# Designing a minibinder for ribosomal protein L7ae

The target is 50S ribosomal protein L7ae from a Clostridiales bacterium.

Target sequence: MPHPGRSLPKPGTGTDPMNRKRLIQALGLAQKAGAVIKGNEGVHDAVRQGKAKLVLLADNASDGSKKKLLTACAYYQIEIQTISLTKEELAAVLGSKTVCAAIALKNHEILKLIKKNLLFCPSYADK

Starting binder: YRAFFRLLFRIYAEFGDELGDEDIDELYRAFYYYDRYDETGDEEDRRRAMRALEALLRRLEKEKGIDVADLFD

Predicted complex (target, then binder):
Amino acid sequence: MPHPGRSLPKPGTGTDPMNRKRLIQALGLAQKAGAVIKGNEGVHDAVRQGKAKLVLLADNASDGSKKKLLTACAYYQIEIQTISLTKEELAAVLGSKTVCAAIALKNHEILKLIKKNLLFCPSYADK
Amino acid sequence: YRAFFRLLFRIYAEFGDELGDEDIDELYRAFYYYDRYDETGDEEDRRRAMRALEALLRRLEKEKGIDVADLFD
């Protein structure tokens, strides 16, 4: 028997659409404000130069990209986390023509809001 | 040239925990219209962005007790 009504989304799931919307919005605004460095090479350079305050990896970043950036962030003591966006989704949010496996955030102020919106994504902060 | 986006960024970064969903939506309305103004030069979009920002700042002052003048440093 087909159900005539529609069920509302269930609360308490691991990926709330509002939190994902807010993460996308926060990243877009940060990009327009000049607070984002994008791309594996740019992120690596920012980490080495002390300009990166947080590095975010797409959830489908390649193992090679992860290893290179994890090594650099460990050496320079920069926090690095995986986010619940694919590299294609990151590129779209940032207006990039090519896929974007990683970004760096340049400002401590945005870290609080980005981390709040990452509640449904495991933290990968390994010392 | 990026002063408007940096102001919105600062509001969101500094006071985002205190903003309700309506306040965040107003912030992103200001962002949307100013971004379109920046691309097209349509002065009506600049006015829409400014009205949205002013409404947000008024609510922050009235409802949260935030001295919005500190945001312009």

Nothing here is measured at the bench; every structure and every effect on binding comes from computational prediction.

Trial 1. Problem: The starting binder is our reference, the design to beat. Its Leu8, in helix 1, rests against target Leu29. Should L8I be considered a gain-of-binding swap? Solution: No, it is predicted to lose binding. The variant has no reliable pose to inspect, but isoleucine branches closer to the backbone and may fit this spot less well.

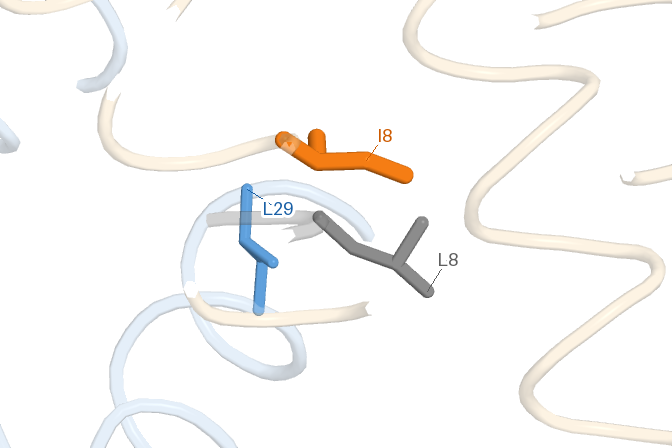
L8I beside target Leu29, with the old side chain in gray, the new one in orange and the target in blue. Throughout, dashed lines are the polar contacts of just the one model drawn; the discussion ignores those that don't recur across predictions.

Trial 2. Problem: Binder Phe31, in helix 2, lies across target Gly28, Leu29 and Lys32. Does F31H leave the target bound more firmly than the reference does? Solution: No, far less firmly in the prediction, which cannot place the binder with confidence. Histidine's smaller, more polar ring is probably a poor cover for this largely nonpolar patch.

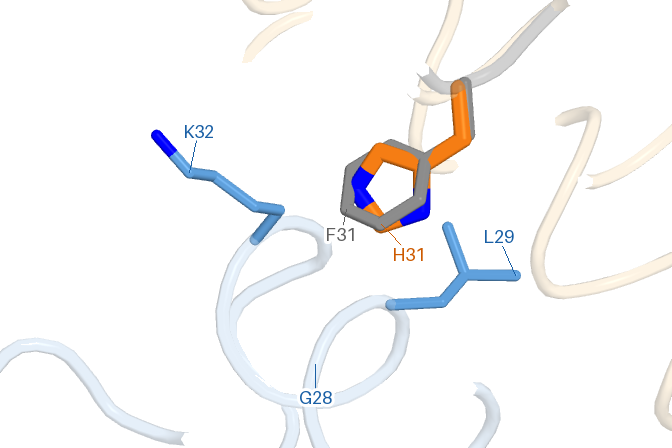
F31H laid onto the earlier pose, with target Gly28, Leu29 and Lys32.

Trial 3. Problem: Gly16 in the binder's first helix only grazes target Lys116. Does G16W weaken or strengthen the association? Solution: It weakens the predicted association greatly, and no trustworthy pose emerges. A site occupied by the smallest amino acid may simply lack room for the largest.

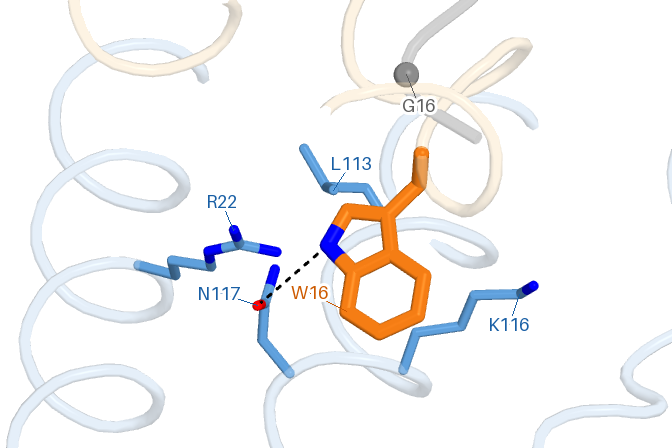
G16W with target Arg22, Leu113, Lys116 and Asn117.

Trial 4. Problem: Binder Phe5, early in helix 1, leans on target Lys32. Does F5Y sacrifice binding strength? Solution: No, predicted strength improves, and this variant becomes the reference. Tyr5 keeps the contact with target Lys32 and also reaches Ala33. The likely benefit is that tyrosine preserves the aromatic ring while extending it with a hydroxyl that tolerates water.

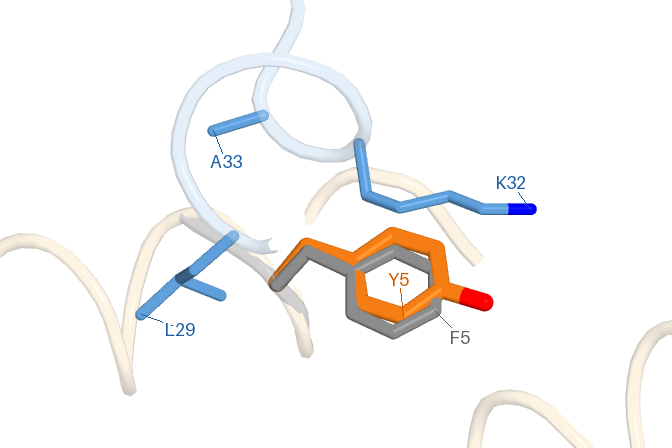
F5Y with target Leu29, Lys32 and Ala33, the old binder laid onto the new pose.

Trial 5. Problem: Binder Asp35, in helix 2, forms a salt bridge with target Lys32. Does D35W count as a gain-of-binding swap? Solution: No, it is predicted to lose a great deal of binding. Trp35 hardly meets the lysine, and binder Tyr5 and Arg6 lose their hold on target Ala33, including Arg6's hydrogen bond to its backbone. The charge pair may help seat this whole end of the interface.

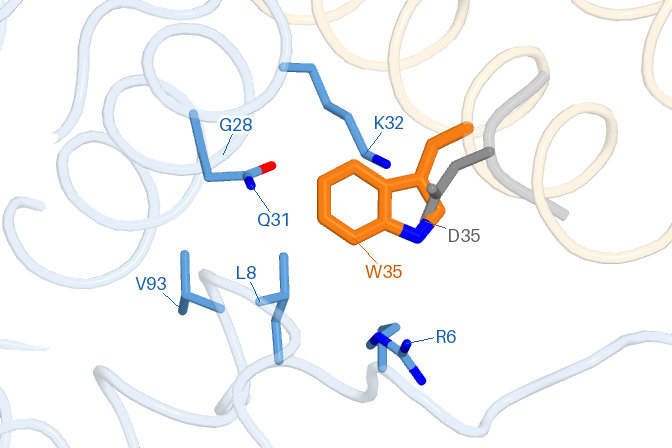
D35W among target residues including Gly28, Gln31 and Lys32.

Trial 6. Problem: In helix 2, binder Tyr28 touches target Pro9, Pro11 and Gln25 and hydrogen-bonds to the Pro9 backbone. Binder Tyr32 has no steady partner, while Asp35 pairs with target Lys32. Is the target held more firmly with Y28R+Y32W+D35Y? Solution: No, the modelled hold is far weaker, with no dependable pose. Removing Asp35 again is a plausible cause, though the three swaps cannot be separated here.

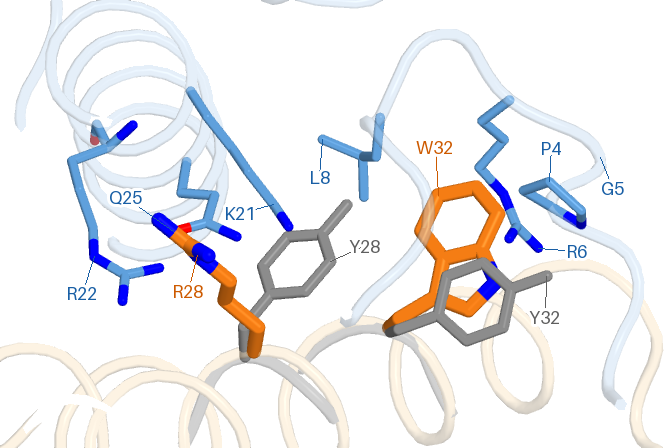
Y28R+Y32W laid onto the earlier pose, near target residues including Lys21, Arg22 and Gln25.

Trial 7. Problem: Binder Arg2, in a loop, brushes target Lys32, and binder Tyr28 sits against target Pro9, Pro11 and Gln25. Does R2Q+Y28F weaken or strengthen the association? Solution: It strengthens it in the model, and both swaps enter the reference. The pose shifts, with Phe28 settling on target Gln25, Ala26 and Leu29 while Gln2 still only brushes Lys32. Binder Tyr12 gains target Ile110, and binder Arg6 loses its hydrogen bond to target Ala33. Dropping the hydroxyl may let ring 28 favor the target's helix, although neither swap is tested alone.

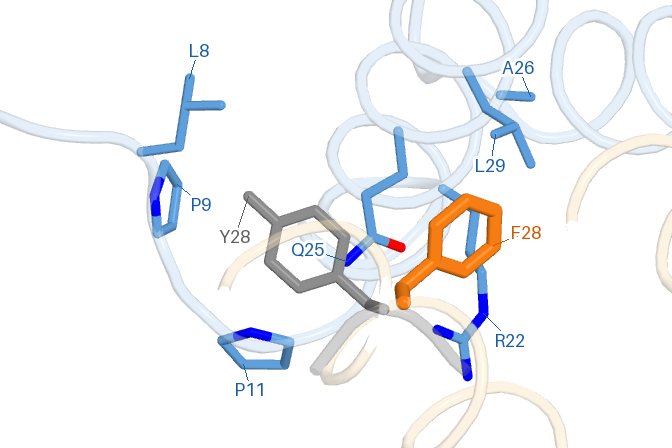
Y28F with target residues including Pro9, Pro11, Gln25, Ala26 and Leu29.

Trial 8. Problem: In helix 1, binder Phe9 nestles among target Leu29, Ala30, Ala33, Ala35, Asn107 and Ile110. Binder Ala13 meets target Glu109 and Ile110, and binder Glu14 makes no lasting contact. Does F9Y+A13V+E14R give up binding strength? Solution: No, computed strength improves, and all three swaps join the reference. Tyr9 keeps the old ring's neighbors and adds a hydrogen bond to target Asn107. Val13 rests on target Ile110, Arg14 finds no steady partner, and binder Tyr5 picks up target Leu29. The hydrogen bond is an appealing explanation, but the credit belongs to the set.

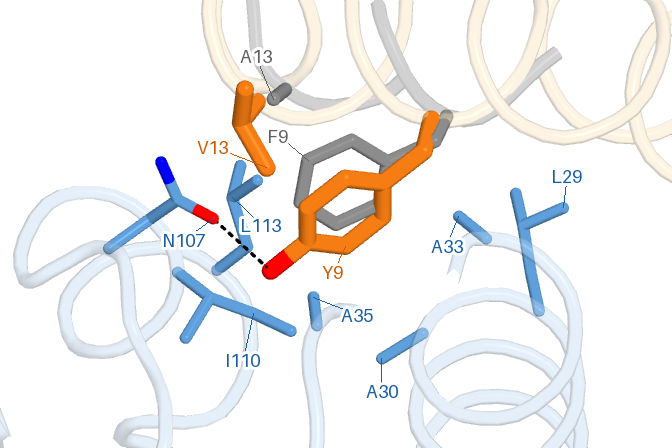
F9Y+A13V with target residues including Leu29, Ala33, Asn107 and Ile110.

Trial 9. Problem: Binder Tyr5 now covers target Leu29, Lys32 and Ala33, while binder Gly16 just reaches target Leu113. Should Y5L+G16L be considered a gain-of-binding variant? Solution: No, predicted binding falls sharply, and the pose is uncertain. Losing the ring at position 5 could be responsible, as could bulk at position 16, which would echo G16W.

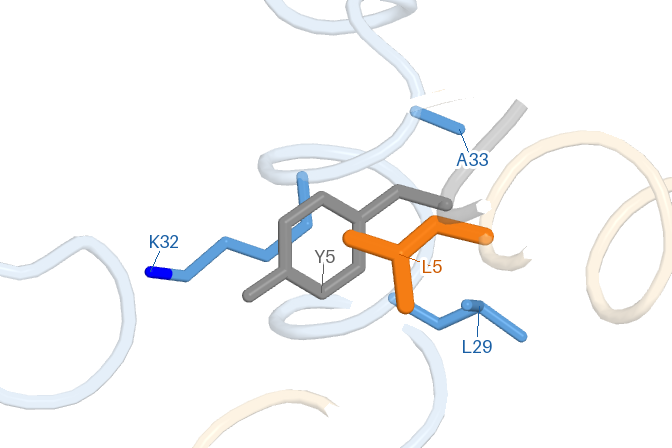
Y5L beside target Leu29, Lys32 and Ala33.

Trial 10. Problem: In helix 2, binder Asp21 skims target Arg22, and binder Ile24 presses against the same arginine. Does D21E+I24L leave the target more firmly bound? Solution: No, about as firmly by prediction, so the reference stays. Glu21 makes a salt bridge and a backbone hydrogen bond with Arg22, and Leu24 maintains the packing, but binder Tyr5 slips off target Leu29. That loss may offset the gain, or a charge pair competing with water may be worth little.

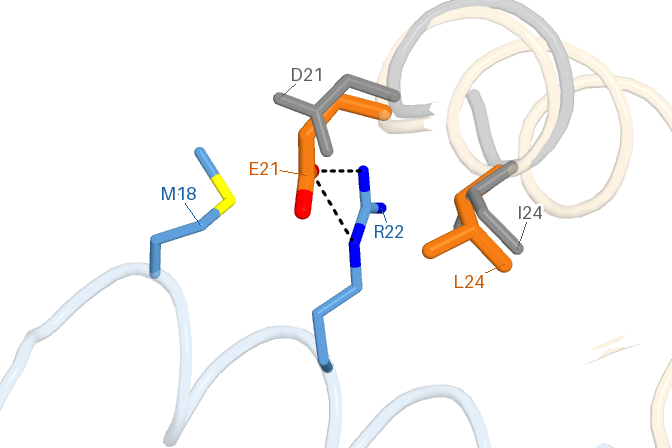
D21E+I24L with target Met18 and Arg22.

Trial 11. Problem: Binder Ile24 lies against target Arg22. Does I24L alone weaken or strengthen the association? Solution: It is predicted to do neither, and the swap is not kept. Leu24 meets the same arginine, suggesting that either branched hydrocarbon serves about equally well here.

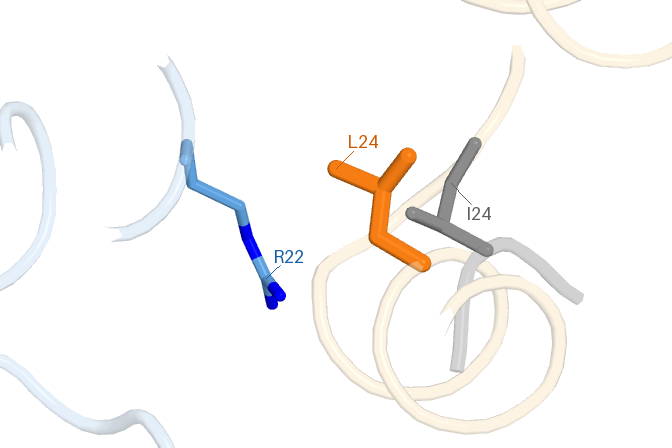
I24L beside target Arg22.

Trial 12. Problem: Binder Asp21 and Ile24 both face target Arg22, the aspartate only loosely. Does D21N+I24M sacrifice binding strength? Solution: Yes, predicted strength drops. Asn21 forms a backbone hydrogen bond with Arg22, and Met24 packs against it. Farther off, binder Tyr1 gains target Lys32, Ala33 and Gly34, while binder Tyr5 loses target Leu29 and Ala33. The cost could come from removing a negative charge near the arginine or from methionine's flexibility.

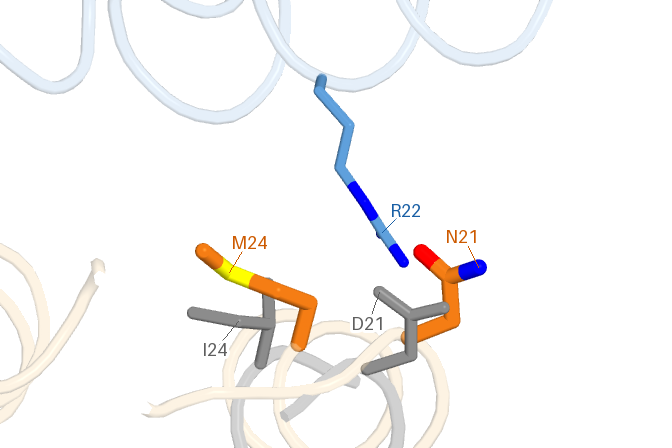
D21N+I24M beside target Arg22.

Trial 13. Problem: Binder Phe28 lies over target Gln25, Ala26 and Leu29. Is F28Q a gain-of-binding swap? Solution: No, the model predicts a large loss. Gln28 keeps target Gln25 and hydrogen-bonds to Lys21, but gives up Ala26 and Leu29. Although binder Tyr12 now reaches that leucine, the new contacts apparently cannot replace a broad nonpolar ring.

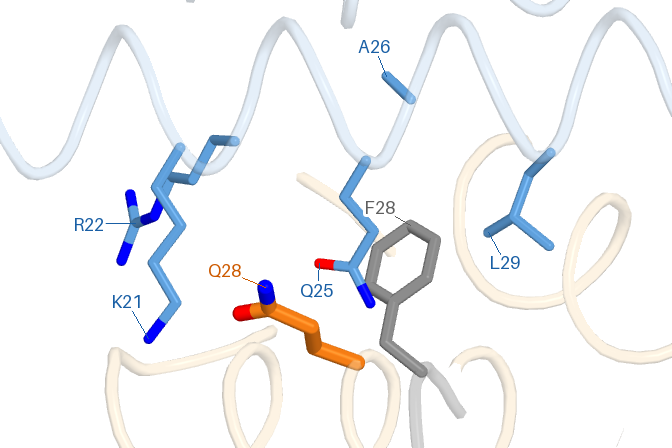
F28Q with target Lys21, Arg22, Gln25, Ala26 and Leu29.

Trial 14. Problem: Starting again from binder Phe28 on target Gln25, Ala26 and Leu29, does F28M hold the target more firmly? Solution: No, less firmly in the model, though the drop is milder than with glutamine. Met28 retains only target Gln25. Binder Asp21 gains a backbone hydrogen bond with target Arg22, but binder Tyr5 and Asp17 lose target Leu29 and Lys112, respectively. A greasy chain seems to do only part of the ring's job.

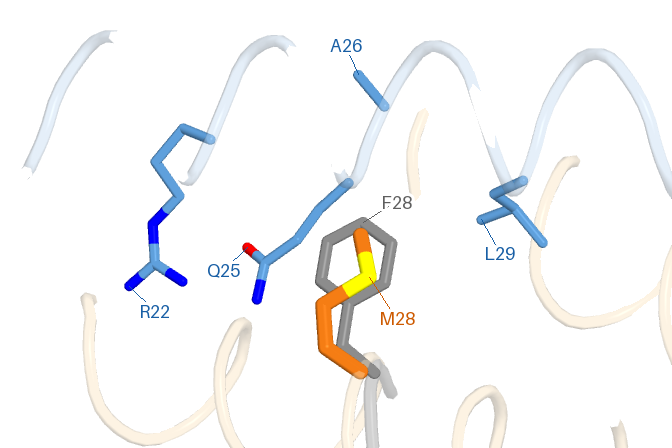
F28M with target Arg22, Gln25, Ala26 and Leu29.

Trial 15. Problem: Binder Arg6, in helix 1, touches target Ala33, while binder Asp21 grazes target Arg22 and Ile24 rests on it. Does R6M+D21E+I24L weaken or strengthen the association? Solution: Neither, as computed, and the reference stands. Met6 and Leu24 keep the old contacts, and Glu21 forms a salt bridge with Arg22. Binder Tyr12 and Val13 gain target Leu29 and Glu109, respectively, while binder Tyr5 loses target Leu29 and Ala33. These exchanges may roughly cancel.

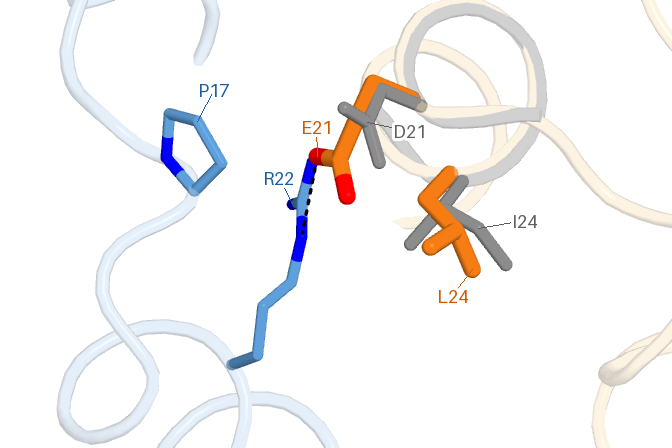
D21E+I24L with target Pro17 and Arg22, the old binder laid onto the new pose.

Trial 16. Problem: Binder Tyr9 fills the site lined by target Leu29, Ala30, Ala33, Ala35, Ile110 and its hydrogen-bond partner Asn107. Does Y9L cost binding strength? Solution: Yes, the predicted cost is large. Leu9 reaches only target Leu29, Ala33 and Ile110, and binder Asp17 stops packing against target Lys112. New contacts from binder Tyr1 and Val13 do not compensate. Leucine is probably too small for the site, and its side chain cannot hydrogen-bond.

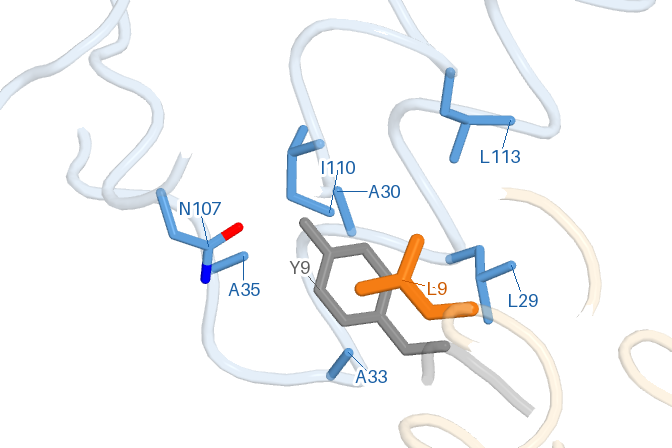
Y9L with target residues including Leu29, Ala30, Ala35, Asn107 and Ile110.

Trial 17. Problem: Binder Asp21 and Ile24 sit by target Arg22, whereas binder Ala69, in helix 4, has no steady target contact. Should D21E+I24L+A69R be considered a gain-of-binding variant? Solution: No, predicted binding is about unchanged, and the swaps are left behind. Glu21 and Leu24 engage Arg22 as in trial 10, and Arg69 remains unpartnered. Binder Asp38 gains a salt bridge to target Lys32, while binder Tyr5 loses target Leu29. Once again, extra charge pairs seem to bring little net benefit.

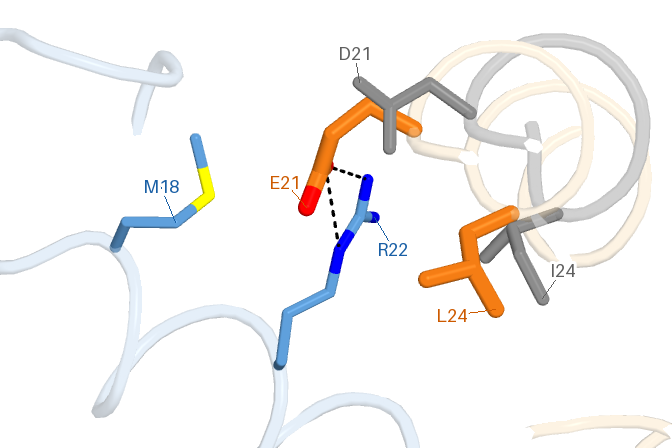
D21E+I24L near target Met18 and Arg22.

Trial 18. Problem: Binder Phe31 still spans target Gly28, Leu29 and Lys32. Does F31N leave the target bound more firmly? Solution: No, it is expected to be bound less firmly. Asn31 makes only glancing contact with target Leu29. Together with F31H, this suggests that the patch prefers a large nonpolar face to a smaller polar group.

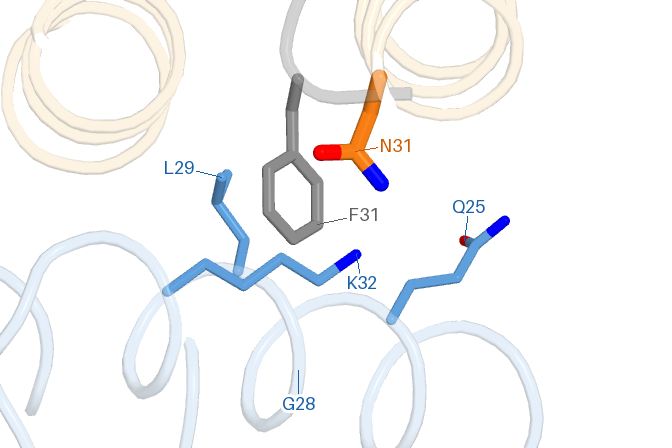
F31N with target Gln25, Gly28, Leu29 and Lys32.

Trial 19. Problem: Binder Arg6 touches target Ala33. Binder Asp17, in helix 1, packs and forms a salt bridge with target Lys112, and binder Asp21 skims target Arg22. Does R6A+D17E+D21F weaken or strengthen the association? Solution: It greatly weakens the modelled association. Ala6 has no steady contact, Glu17 preserves both interactions with Lys112, and Phe21 meets target Gly14 and Arg22. Binder Val13, Phe31 and Tyr32 also gain partners, so the contacts do not readily explain the size of the drop. Shortening residue 6 or removing the charge at 21 may contribute.

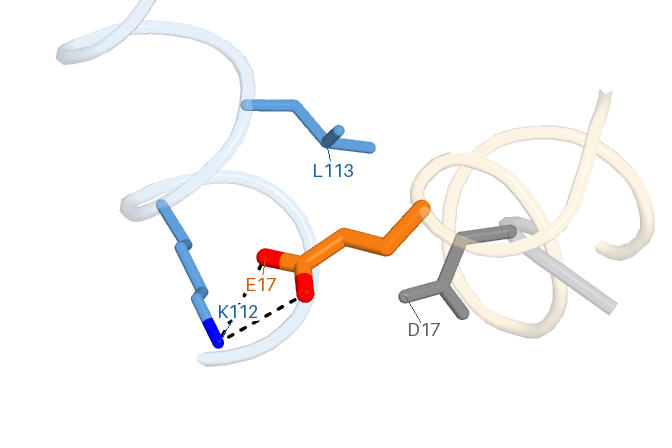
D17E beside target Lys112 and Leu113.

The best design overall is the reference from trial 8. It carries R2Q+F5Y+F9Y+A13V+E14R+Y28F, has a confidently modelled interface, and is predicted to bind far better than the starting binder.

Final sequence: YQAFYRLLYRIYVRFGDELGDEDIDELFRAFYYYDRYDETGDEEDRRRAMRALEALLRRLEKEKGIDVADLFD

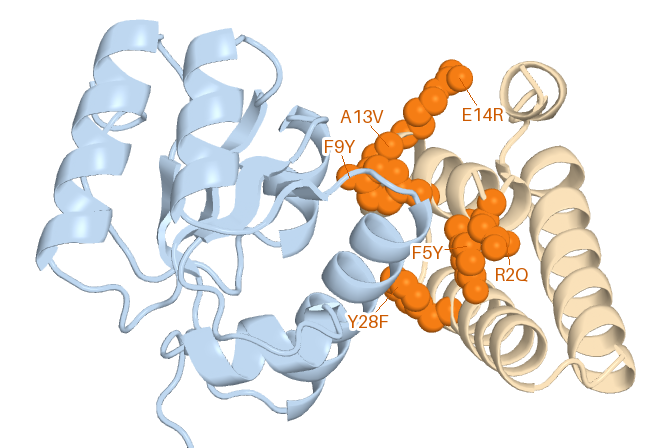
The final complex, with the target in pale blue, the binder in pale orange and side chains that differ from the start as orange spheres.

So what does this target want? The predictions favor aromatic side chains gathered around target Leu29, on the helix that includes Gln25 through Ala33. On binder helix 1, that means tyrosine at position 5, covering target Lys32 and Ala33 as well, and tyrosine at 9, reaching across to hydrogen-bond with target Asn107. On helix 2, it means phenylalanine at 28 and 31. Binder Leu8 fares better than isoleucine, while Tyr12 and Val13 extend the packing to target Leu113 and Ile110, though neither is tested alone.

Around that core, the favored design pairs binder Asp17, Asp25 and Asp35 with target Lys112, Arg22 and Lys32, respectively, with the clearest evidence for Asp35. Binder position 24 accepts isoleucine or leucine, and an added salt bridge from position 21 brings no predicted gain. The predictions argue against smaller or more polar replacements for Phe28 and Phe31, leucine in place of Tyr9, and bulky side chains at binder positions 16 and 35.